Scientist: The target is DNA damage-inducible protein DinB, from Bacteroidota, and the sequence may be one domain of it: MKSIAKPLPGQHPDWAHVYIERLPDDGQVLAHLTQGMADLMELVGSLTEEQLHYRYAPGKWSIKETLVHVMDVERVFTFRGLTAARQDTTPLPGFDHNAYVPASRADLRKGADLLAEYRALRSATLLFFGGLDDTALNFVGEAKDQPCTARAMIYMITGHEHHHLGILRERYLPALAAADGHVGAG
The starting binder is a 69-residue minibinder: MPRSLRRMVNILDNLEAFEKFLESDNEGMDSFQKLEFLHSVMKDPGISSKIRRRAKKAYEKVLEFVRSQ

Predicted structure:
Amino acid sequence: MKSIAKPLPGQHPDWAHVYIERLPDDGQVLAHLTQGMADLMELVGSLTEEQLHYRYAPGKWSIKETLVHVMDVERVFTFRGLTAARQDTTPLPGFDHNAYVPASRADLRKGADLLAEYRALRSATLLFFGGLDDTALNFVGEAKDQPCTARAMIYMITGHEHHHLGILRERYLPALAAADGHVGAG
Amino acid sequence: MPRSLRRMVNILDNLEAFEKFLESDNEGMDSFQKLEFLHSVMKDPGISSKIRRRAKKAYEKVLEFVRSQ
């Protein structure tokens, strides 16, 4: 896979550094995103439809809603990466992804259909970013008054997914194991 | 200004509501959105310095949360 180094200051939104800094500084972000997909698909694929509707407290997302949210963010950040890679200087608006979750109707969808969409989306993402040269990766666009590069977008996609995978592992899986009497191999 | 952002700014004009927002457990709210909002408040010269400093402290707490995951 193509090597893509981390964005420098000025190439990503200031607030996004916390998601980027936690990722390995090895240029292998496409490989890490591929592994993230394998991990999330294994997690979701190991659960029943009933378990995929689990919410650990009122007002929290189901696992299906979390997966759709991860996909929505990937789509938006890929679009932002596309416009920067095409040297489009049009400022892009913000994105209220919390409002998108209830509108998605994720709980009405089968887990298998969500995983098929996720795999297809991720394949397109990896091919798109993997085909960019340094000129395309480095062009600085703008989204919601912050710098936006294709280089930053692939790192933010990866960091955002790792963040949600952490929440699923910390807050959802232990509760599901306790409710079913299941003892997960940790 | 979008209607949802205007409601958030109105919360900042009420210190009790603002503190409740800062301390709320909104794990159903993506930390991206919370960080982006707090960062915009910190950077807005039209917002009082007291509220901007409180937003900065909350922003740092959200950073700690994200780093712990």
Every structure and every binding outcome here is computed, and no laboratory affinity measurement backs any of them.

Scientist: The first candidate carries one change, S40E, in helix 3 of the binder. Would it bind the target less well than the starting design, which is the baseline for now?

Colleague: No, it is predicted to bind better, so S40E joins the baseline. S40 has no steady contact with the target. E40 forms a salt bridge with the target's K144, and the likely reason for the gain is simply that a negative side chain now sits near a positive one. Other contacts shift too: the binder's P2 and S4 pick up the target's D96, while D25 loses its salt bridge with the target's K60.

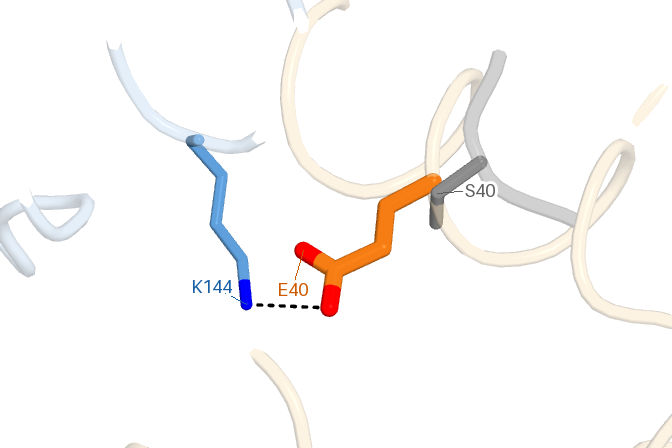
Close-up of S40E, with the old side chain in gray, the new one in orange and the target's K144 in blue. These views use one predicted model apiece and draw its polar contacts as dashes; the text goes by what most predictions agree on, which may be fewer bonds.

Scientist: The next candidate makes three changes together: E36F in helix 3, R67H in helix 4 and Q69A in the loop at the end of the chain. Do they help or hurt the interaction with the target?

Colleague: They hurt it badly, according to the predictions, and the baseline stays as it is. In the baseline, E36 packs against the target's W15. R67 packs on V18 and forms a salt bridge with E21, both on the target. Q69 bonds to the target's R22 through its backbone and to E170 through its side chain. With all three changed, the model no longer settles on a placement it trusts, so there are no new contacts to read. The set removes two charged side chains and one polar one, but nothing here says which loss matters.

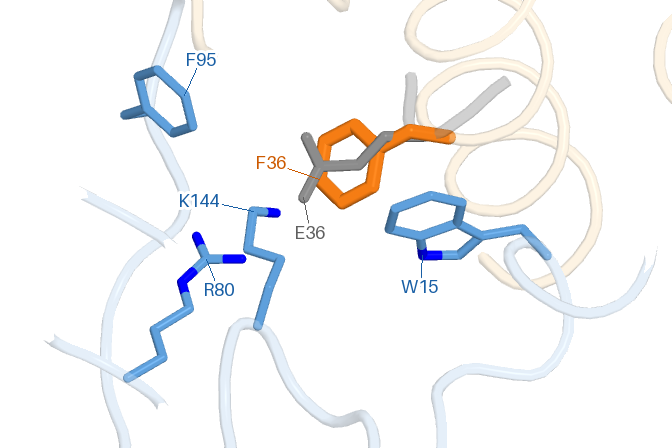
Close-up of E36F, with the target's W15, R80, F95 and K144.

Scientist: Now N26D and M29D, both in the loop before helix 3, along with F32M at the start of that helix. Judge this candidate: does predicted binding to the target drop?

Colleague: No, it climbs by a large margin in the predictions, and all three changes are carried forward. N26 has no steady contact, whereas D26 forms salt bridges with the target's K60 and R171 and a hydrogen bond to Y56. M29 packs on the target's N98. D29 moves to K60 and W61, and its side chain bonds to the backbone of W61. M32 keeps most of what F32 has, namely W15, Y19, F77 and H160 on the target, and its backbone still bonds to Y19. It gives up M156 and gains V73. Placing acids beside a basic patch probably helps, though the three changes come as a package and can't be credited separately.

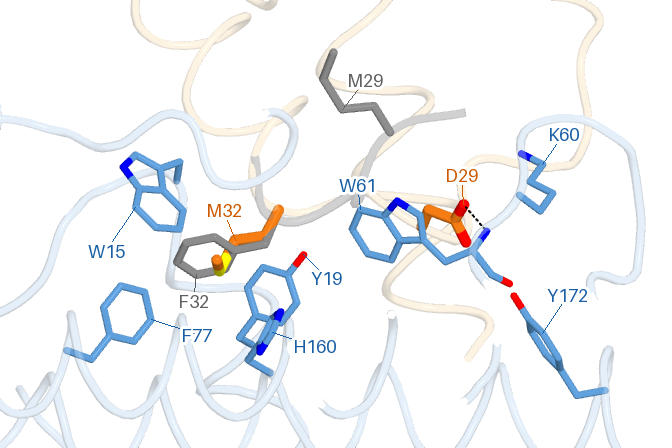
Close-up of F32M and M29D, with the target's W15, Y19, K60, W61, F77, H160 and Y172.

Scientist: The next candidate combines F37L in helix 3, S49E in helix 4 and Q69H in the end loop. Would it bind less well than the baseline?

Colleague: No, the prediction is that it binds better, and it becomes the baseline. The contacts offer little explanation. Residue 37 only grazes the target's K144, as phenylalanine or as leucine, and residue 49 has no steady contact either way. H69 keeps the backbone hydrogen bond to the target's R22 but packs on I167, where Q69 packs on H163. Elsewhere, the binder's Q33 gains a bond to the backbone of the target's N98, while S4 loses D96 and S31 loses its bond to H163. The gain belongs to the set, and its cause stays open.

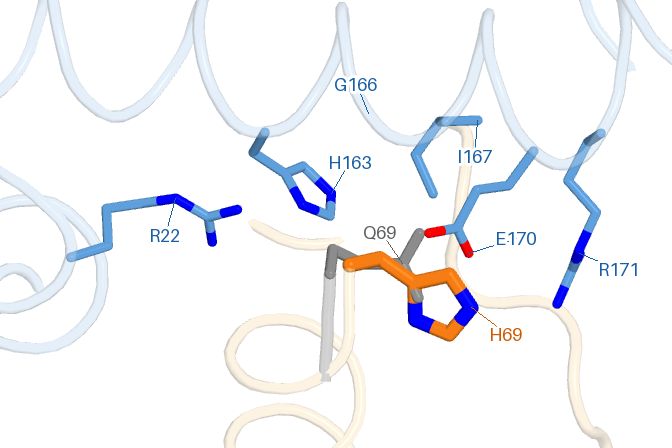
Close-up of Q69H, with the target's R22, H163, G166, I167, E170 and R171.

Scientist: Four changes come next: S4P in helix 1, E27Q and D30S in the loop before helix 3, and S31P where that helix begins. Do they help or hurt?

Colleague: They help, as far as the predictions go, and all four enter the baseline. P4 packs on the target's D96, which S4 hardly reaches. Residue 27 has no steady contact before or after. D30 bonds to and packs on the target's N98, while S30 does the same with the neighbouring H97. P31 packs on H163, where S31 makes only slight contact with Y19 and H163. Around them, the binder's R7 gains a salt bridge with D96, and H69 gains a hydrogen bond to E170. Against that, Q33 loses its contacts with N98. More contact at several points may explain the gain, but no single change can claim it.

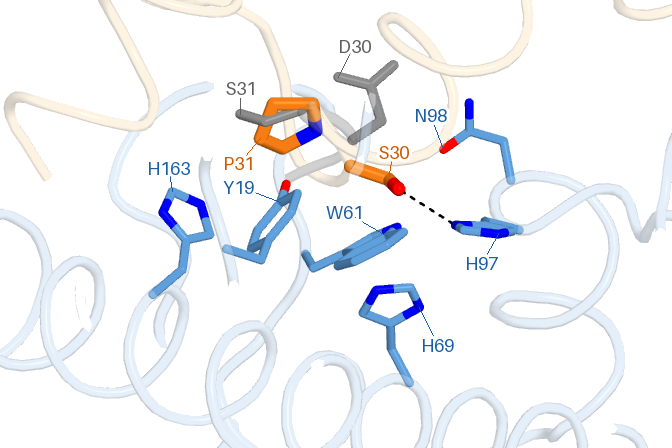
Close-up of D30S and S31P, with the target's Y19, W61, H69, H97, N98 and H163.

Scientist: Next is a single change, L63Q, in helix 4. Judge the candidate: does predicted binding drop?

Colleague: No, it holds about steady, so the baseline keeps L63. The leucine packs on the target's H17 and V18, while Q63 only brushes V18. The binder's R67 also loses its hydrogen bond to H17. In return, L35 packs on the target's Y19 and F65 on H163. Those gains may offset the losses, which would make this spot tolerant of a polar side chain.

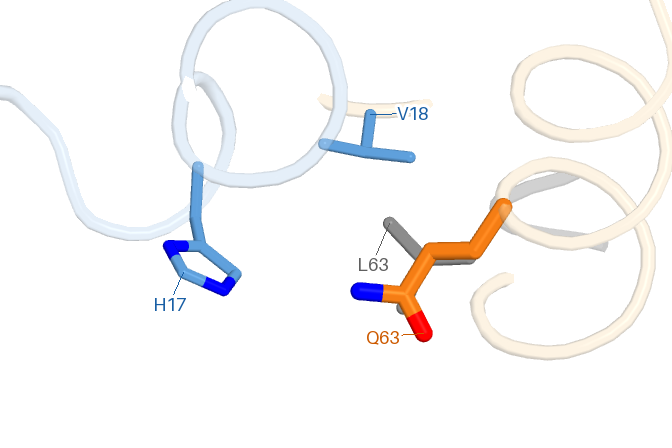
Close-up of L63Q, with the target's H17 and V18.

Scientist: What if L63Q comes with D29N in the loop and P31A at the start of helix 3? Would that candidate bind less well than the baseline?

Colleague: No, about as well, by the same kind of prediction, and the baseline is unchanged. N29 still packs on the target's K60 and W61 and bonds to the backbone of W61. It adds a bond to the backbone of G59, and its own backbone bonds to N98. A31 is smaller than P31 and makes only light contact with Y19 and H163. Q63 packs on V18 but not H17. Losses and gains are mixed, and the overall result doesn't show what each change does alone.

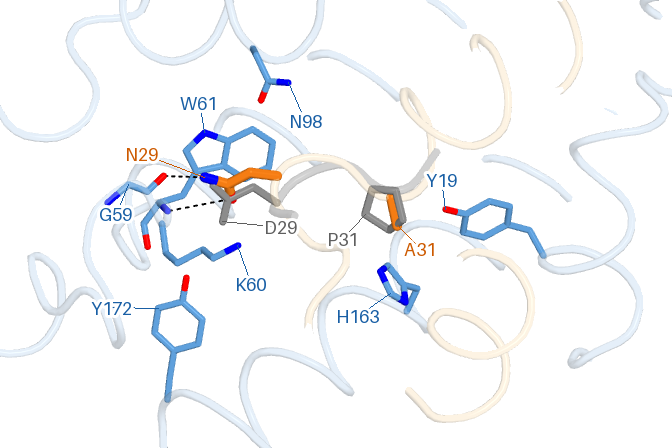
Close-up of D29N and P31A, with the target's Y19, G59, K60, W61, N98, H163 and Y172.

Scientist: Now two aromatics in place of charged residues, D26W in the loop and R67Y in helix 4, plus G28Y in the loop. Help or hurt?

Colleague: Hurt, the predictions say, and none of the three is kept. D26 forms salt bridges with the target's K60 and R171 and a hydrogen bond to Y56. W26 keeps only a backbone bond to K60. Residue 28 makes slight contact with K60 in either form. Y67 still packs on V18 and bonds to E21, but it can't replace arginine's salt bridge with E21, and the bond to H17 goes. Lost charge pairing at both ends of the interface is a plausible reason, with the shares unknown.

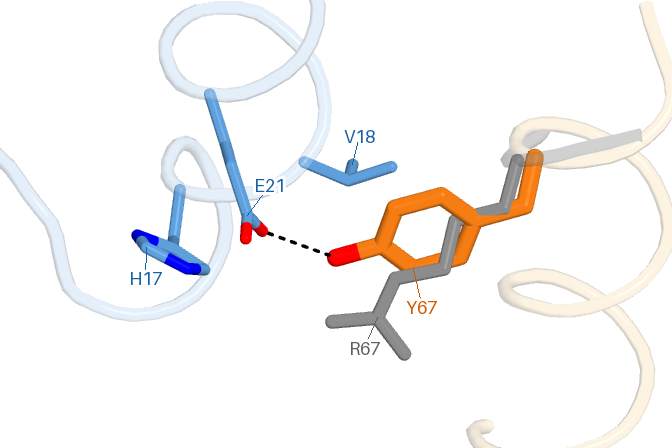
Close-up of R67Y, with the target's H17, V18 and E21.

Scientist: Here is E36F by itself, in helix 3. Judge it: does predicted binding to the target drop?

Colleague: Yes, it drops a long way in the predictions, and E36 stays in the baseline. The contact list hardly changes: F36 packs on the target's W15 and K144, just as E36 does. The one listed loss is elsewhere, where the binder's S30 no longer packs on H97. What does change is the charge. Phenylalanine has no negative group to offer beside the positive K144, and that is the likeliest reason.

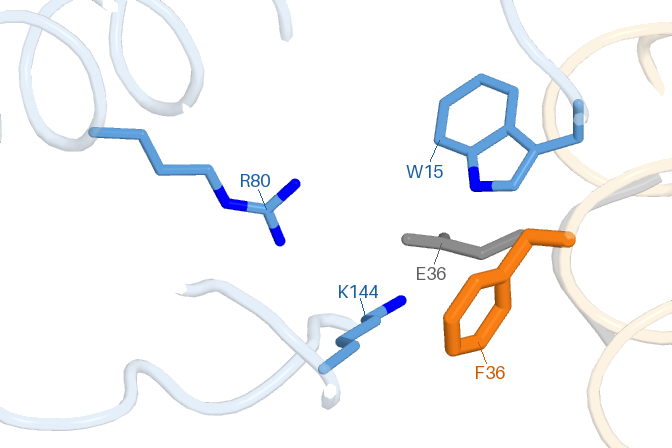
Close-up of E36F, with the target's W15, R80 and K144.

Scientist: The next candidate has D26Y and S30L in the loop before helix 3, and Y59L in helix 4. Would it bind less well than the baseline?

Colleague: Yes, far less well, by prediction, so the baseline holds. It starts from D26 paired with the target's K60 and R171, S30 bonded to H97, and Y59 packed on W15. After the changes the model gives no placement that can be relied on, so the new side chains can't be assigned any contacts. Losing the acid at 26 may contribute, but S30L and Y59L are just as open to blame.

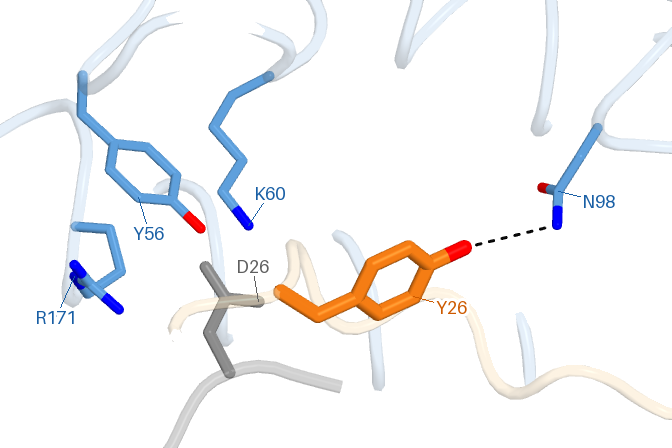
Close-up of D26Y, with the target's Y56, K60, N98 and R171.

Scientist: Four changes together now: R7Y in helix 1, L35M and E36K in helix 3, and Y59I in helix 4. Help or hurt?

Colleague: They hurt the predicted interaction severely, and the baseline keeps all four original residues. There, R7 forms a salt bridge with the target's D96, L35 lightly touches W15, V18 and Y19, E36 packs on W15 and K144, and Y59 packs on W15. Again no dependable pose comes out. E36K would put a positive side chain near the positive K144, which is an unfavourable pairing, but the set doesn't isolate it.

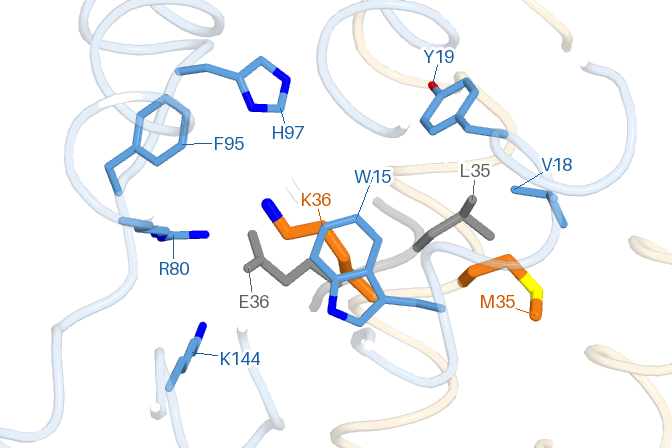
Close-up of L35M and E36K, with the target's W15, V18, Y19, R80, F95, H97 and K144.

Scientist: Back to position 36 alone, this time with E36L. Does predicted binding drop?

Colleague: Yes, it drops, and the leucine is not adopted. L36 still packs on the target's W15 but no longer on K144. As with E36F, the negative charge is gone, which is a fair explanation for both. Other contacts move as well: the binder's R7 loses its salt bridge with D96 and S30 loses H97, while M32 gains V73 and Q33 gains a hydrogen bond to N98.

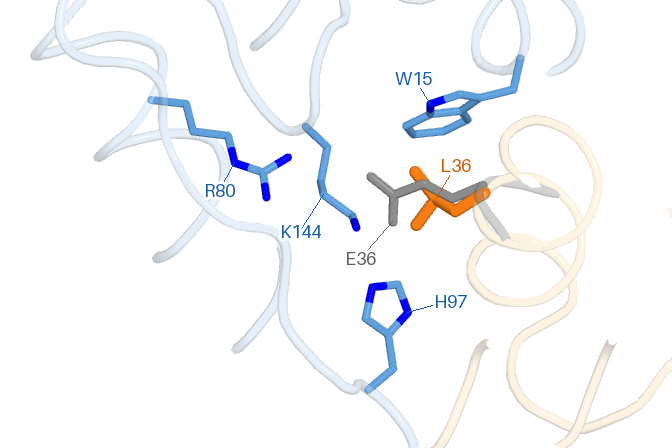
Close-up of E36L, with the target's W15, R80, H97 and K144.

Scientist: Next, R7K in helix 1 with M32L and H39M in helix 3. Would this candidate bind less well than the baseline?

Colleague: Yes, less well, the predictions suggest, and the baseline stands. K7 has no steady contact, although it carries the same charge as R7, which pairs with the target's D96. L32 keeps every contact of M32: W15, Y19, F77, H97 and H160, plus the backbone bond to Y19. M39 keeps D14 and W15 and adds Q146. Even E36 gains a salt bridge with the target's R80. The lost pairing at D96 is the clearest debit, but it doesn't prove that R7K is the cause.

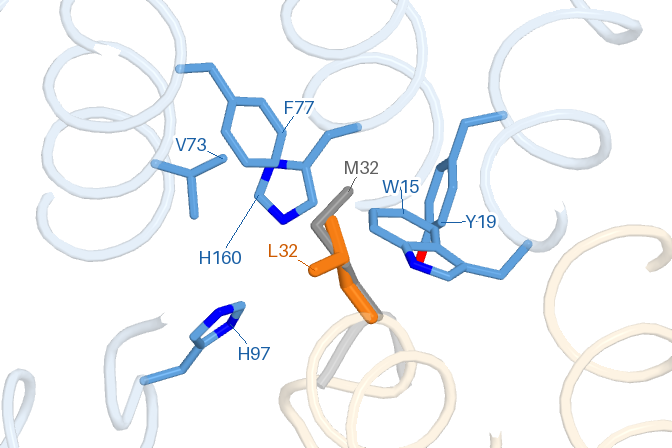
Close-up of M32L, with the target's W15, Y19, V73, F77, H97 and H160.

Scientist: And E36N, which keeps a polar side chain at 36 but not the charge. Help or hurt?

Colleague: Hurt, in the model's estimate, so glutamate stays. N36 packs on the target's W15 but not on K144. Asparagine is polar but neutral and shorter, so polarity alone doesn't seem to be enough here. The binder's R7 also loses D96, and H39 loses W15, so part of the drop may come from a wider shift.

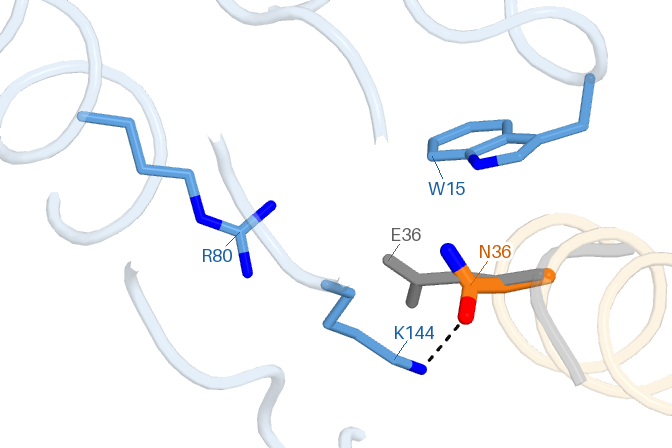
Close-up of E36N, with the target's W15, R80 and K144.

Scientist: Then D26T, a single change in the loop. Judge it: does predicted binding drop?

Colleague: Yes, it drops, and D26 remains in the baseline. T26 only grazes the target's K60. The salt bridges with K60 and R171 and the bond to Y56 all disappear, and D25 loses its backbone bond to R171. Threonine is small and uncharged, so the missing acid is the likely reason.

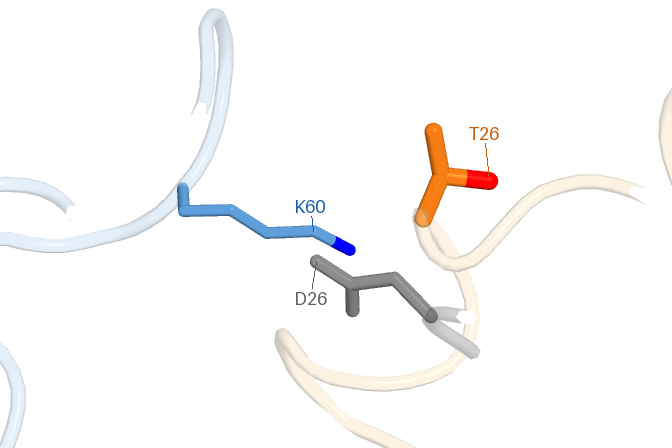
Close-up of D26T, with the old binder laid onto the new pose and the target's K60 shown.

Scientist: So which design stands as the overall best?

Colleague: The one with S4P, E27Q, D30S and S31P added to the earlier gains. It is predicted to bind far better than the starting design, and its modelled interface is a confident one. Its sequence is: MPRPLRRMVNILDNLEAFEKFLESDDQGDSPMQKLELLHEVMKDPGISEKIRRRAKKAYEKVLEFVRSH

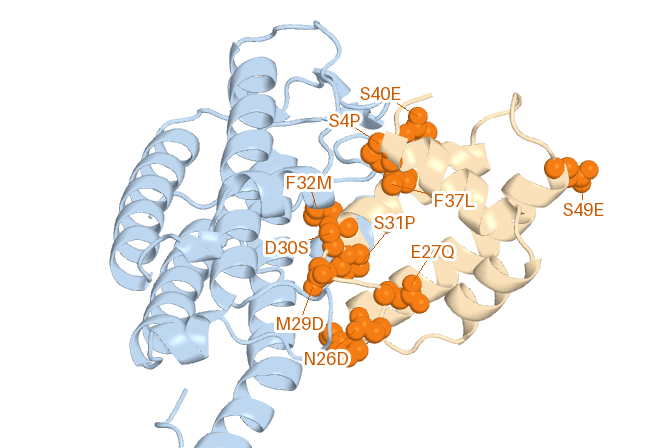
The whole final complex, with the target in pale blue, the binder in pale orange and the side chains that differ from the start as orange spheres.

Scientist: What does this target want from a binder?

Colleague: Above all, the predictions favor acids facing its basic residues. Position 26 wants aspartate, near the target's K60, R171 and Y56. Threonine there is worse by itself, and tryptophan and tyrosine appear only in sets that lose. Position 36 wants glutamate, beside W15 and K144: phenylalanine, leucine and asparagine each lose as single changes. Glutamate at 40 adds a salt bridge with K144 and helps on its own.

The middle of the interface wants a hydrophobic side chain at 32, set among the target's W15, Y19, F77 and H160. Methionine arrives there in a winning set, but whether it beats phenylalanine or leucine is not isolated. Y59 packs on W15, and its replacements appear only in sets that fail.

Arginines at 7 and 67 pair with the target's D96 and E21. Keeping them looks prudent, though neither is tested alone. Position 63 is more forgiving, since leucine and glutamine come out about even.

What to avoid, then, is trading the acids at 26 and 36 for neutral side chains, even when the replacement still touches the same surface.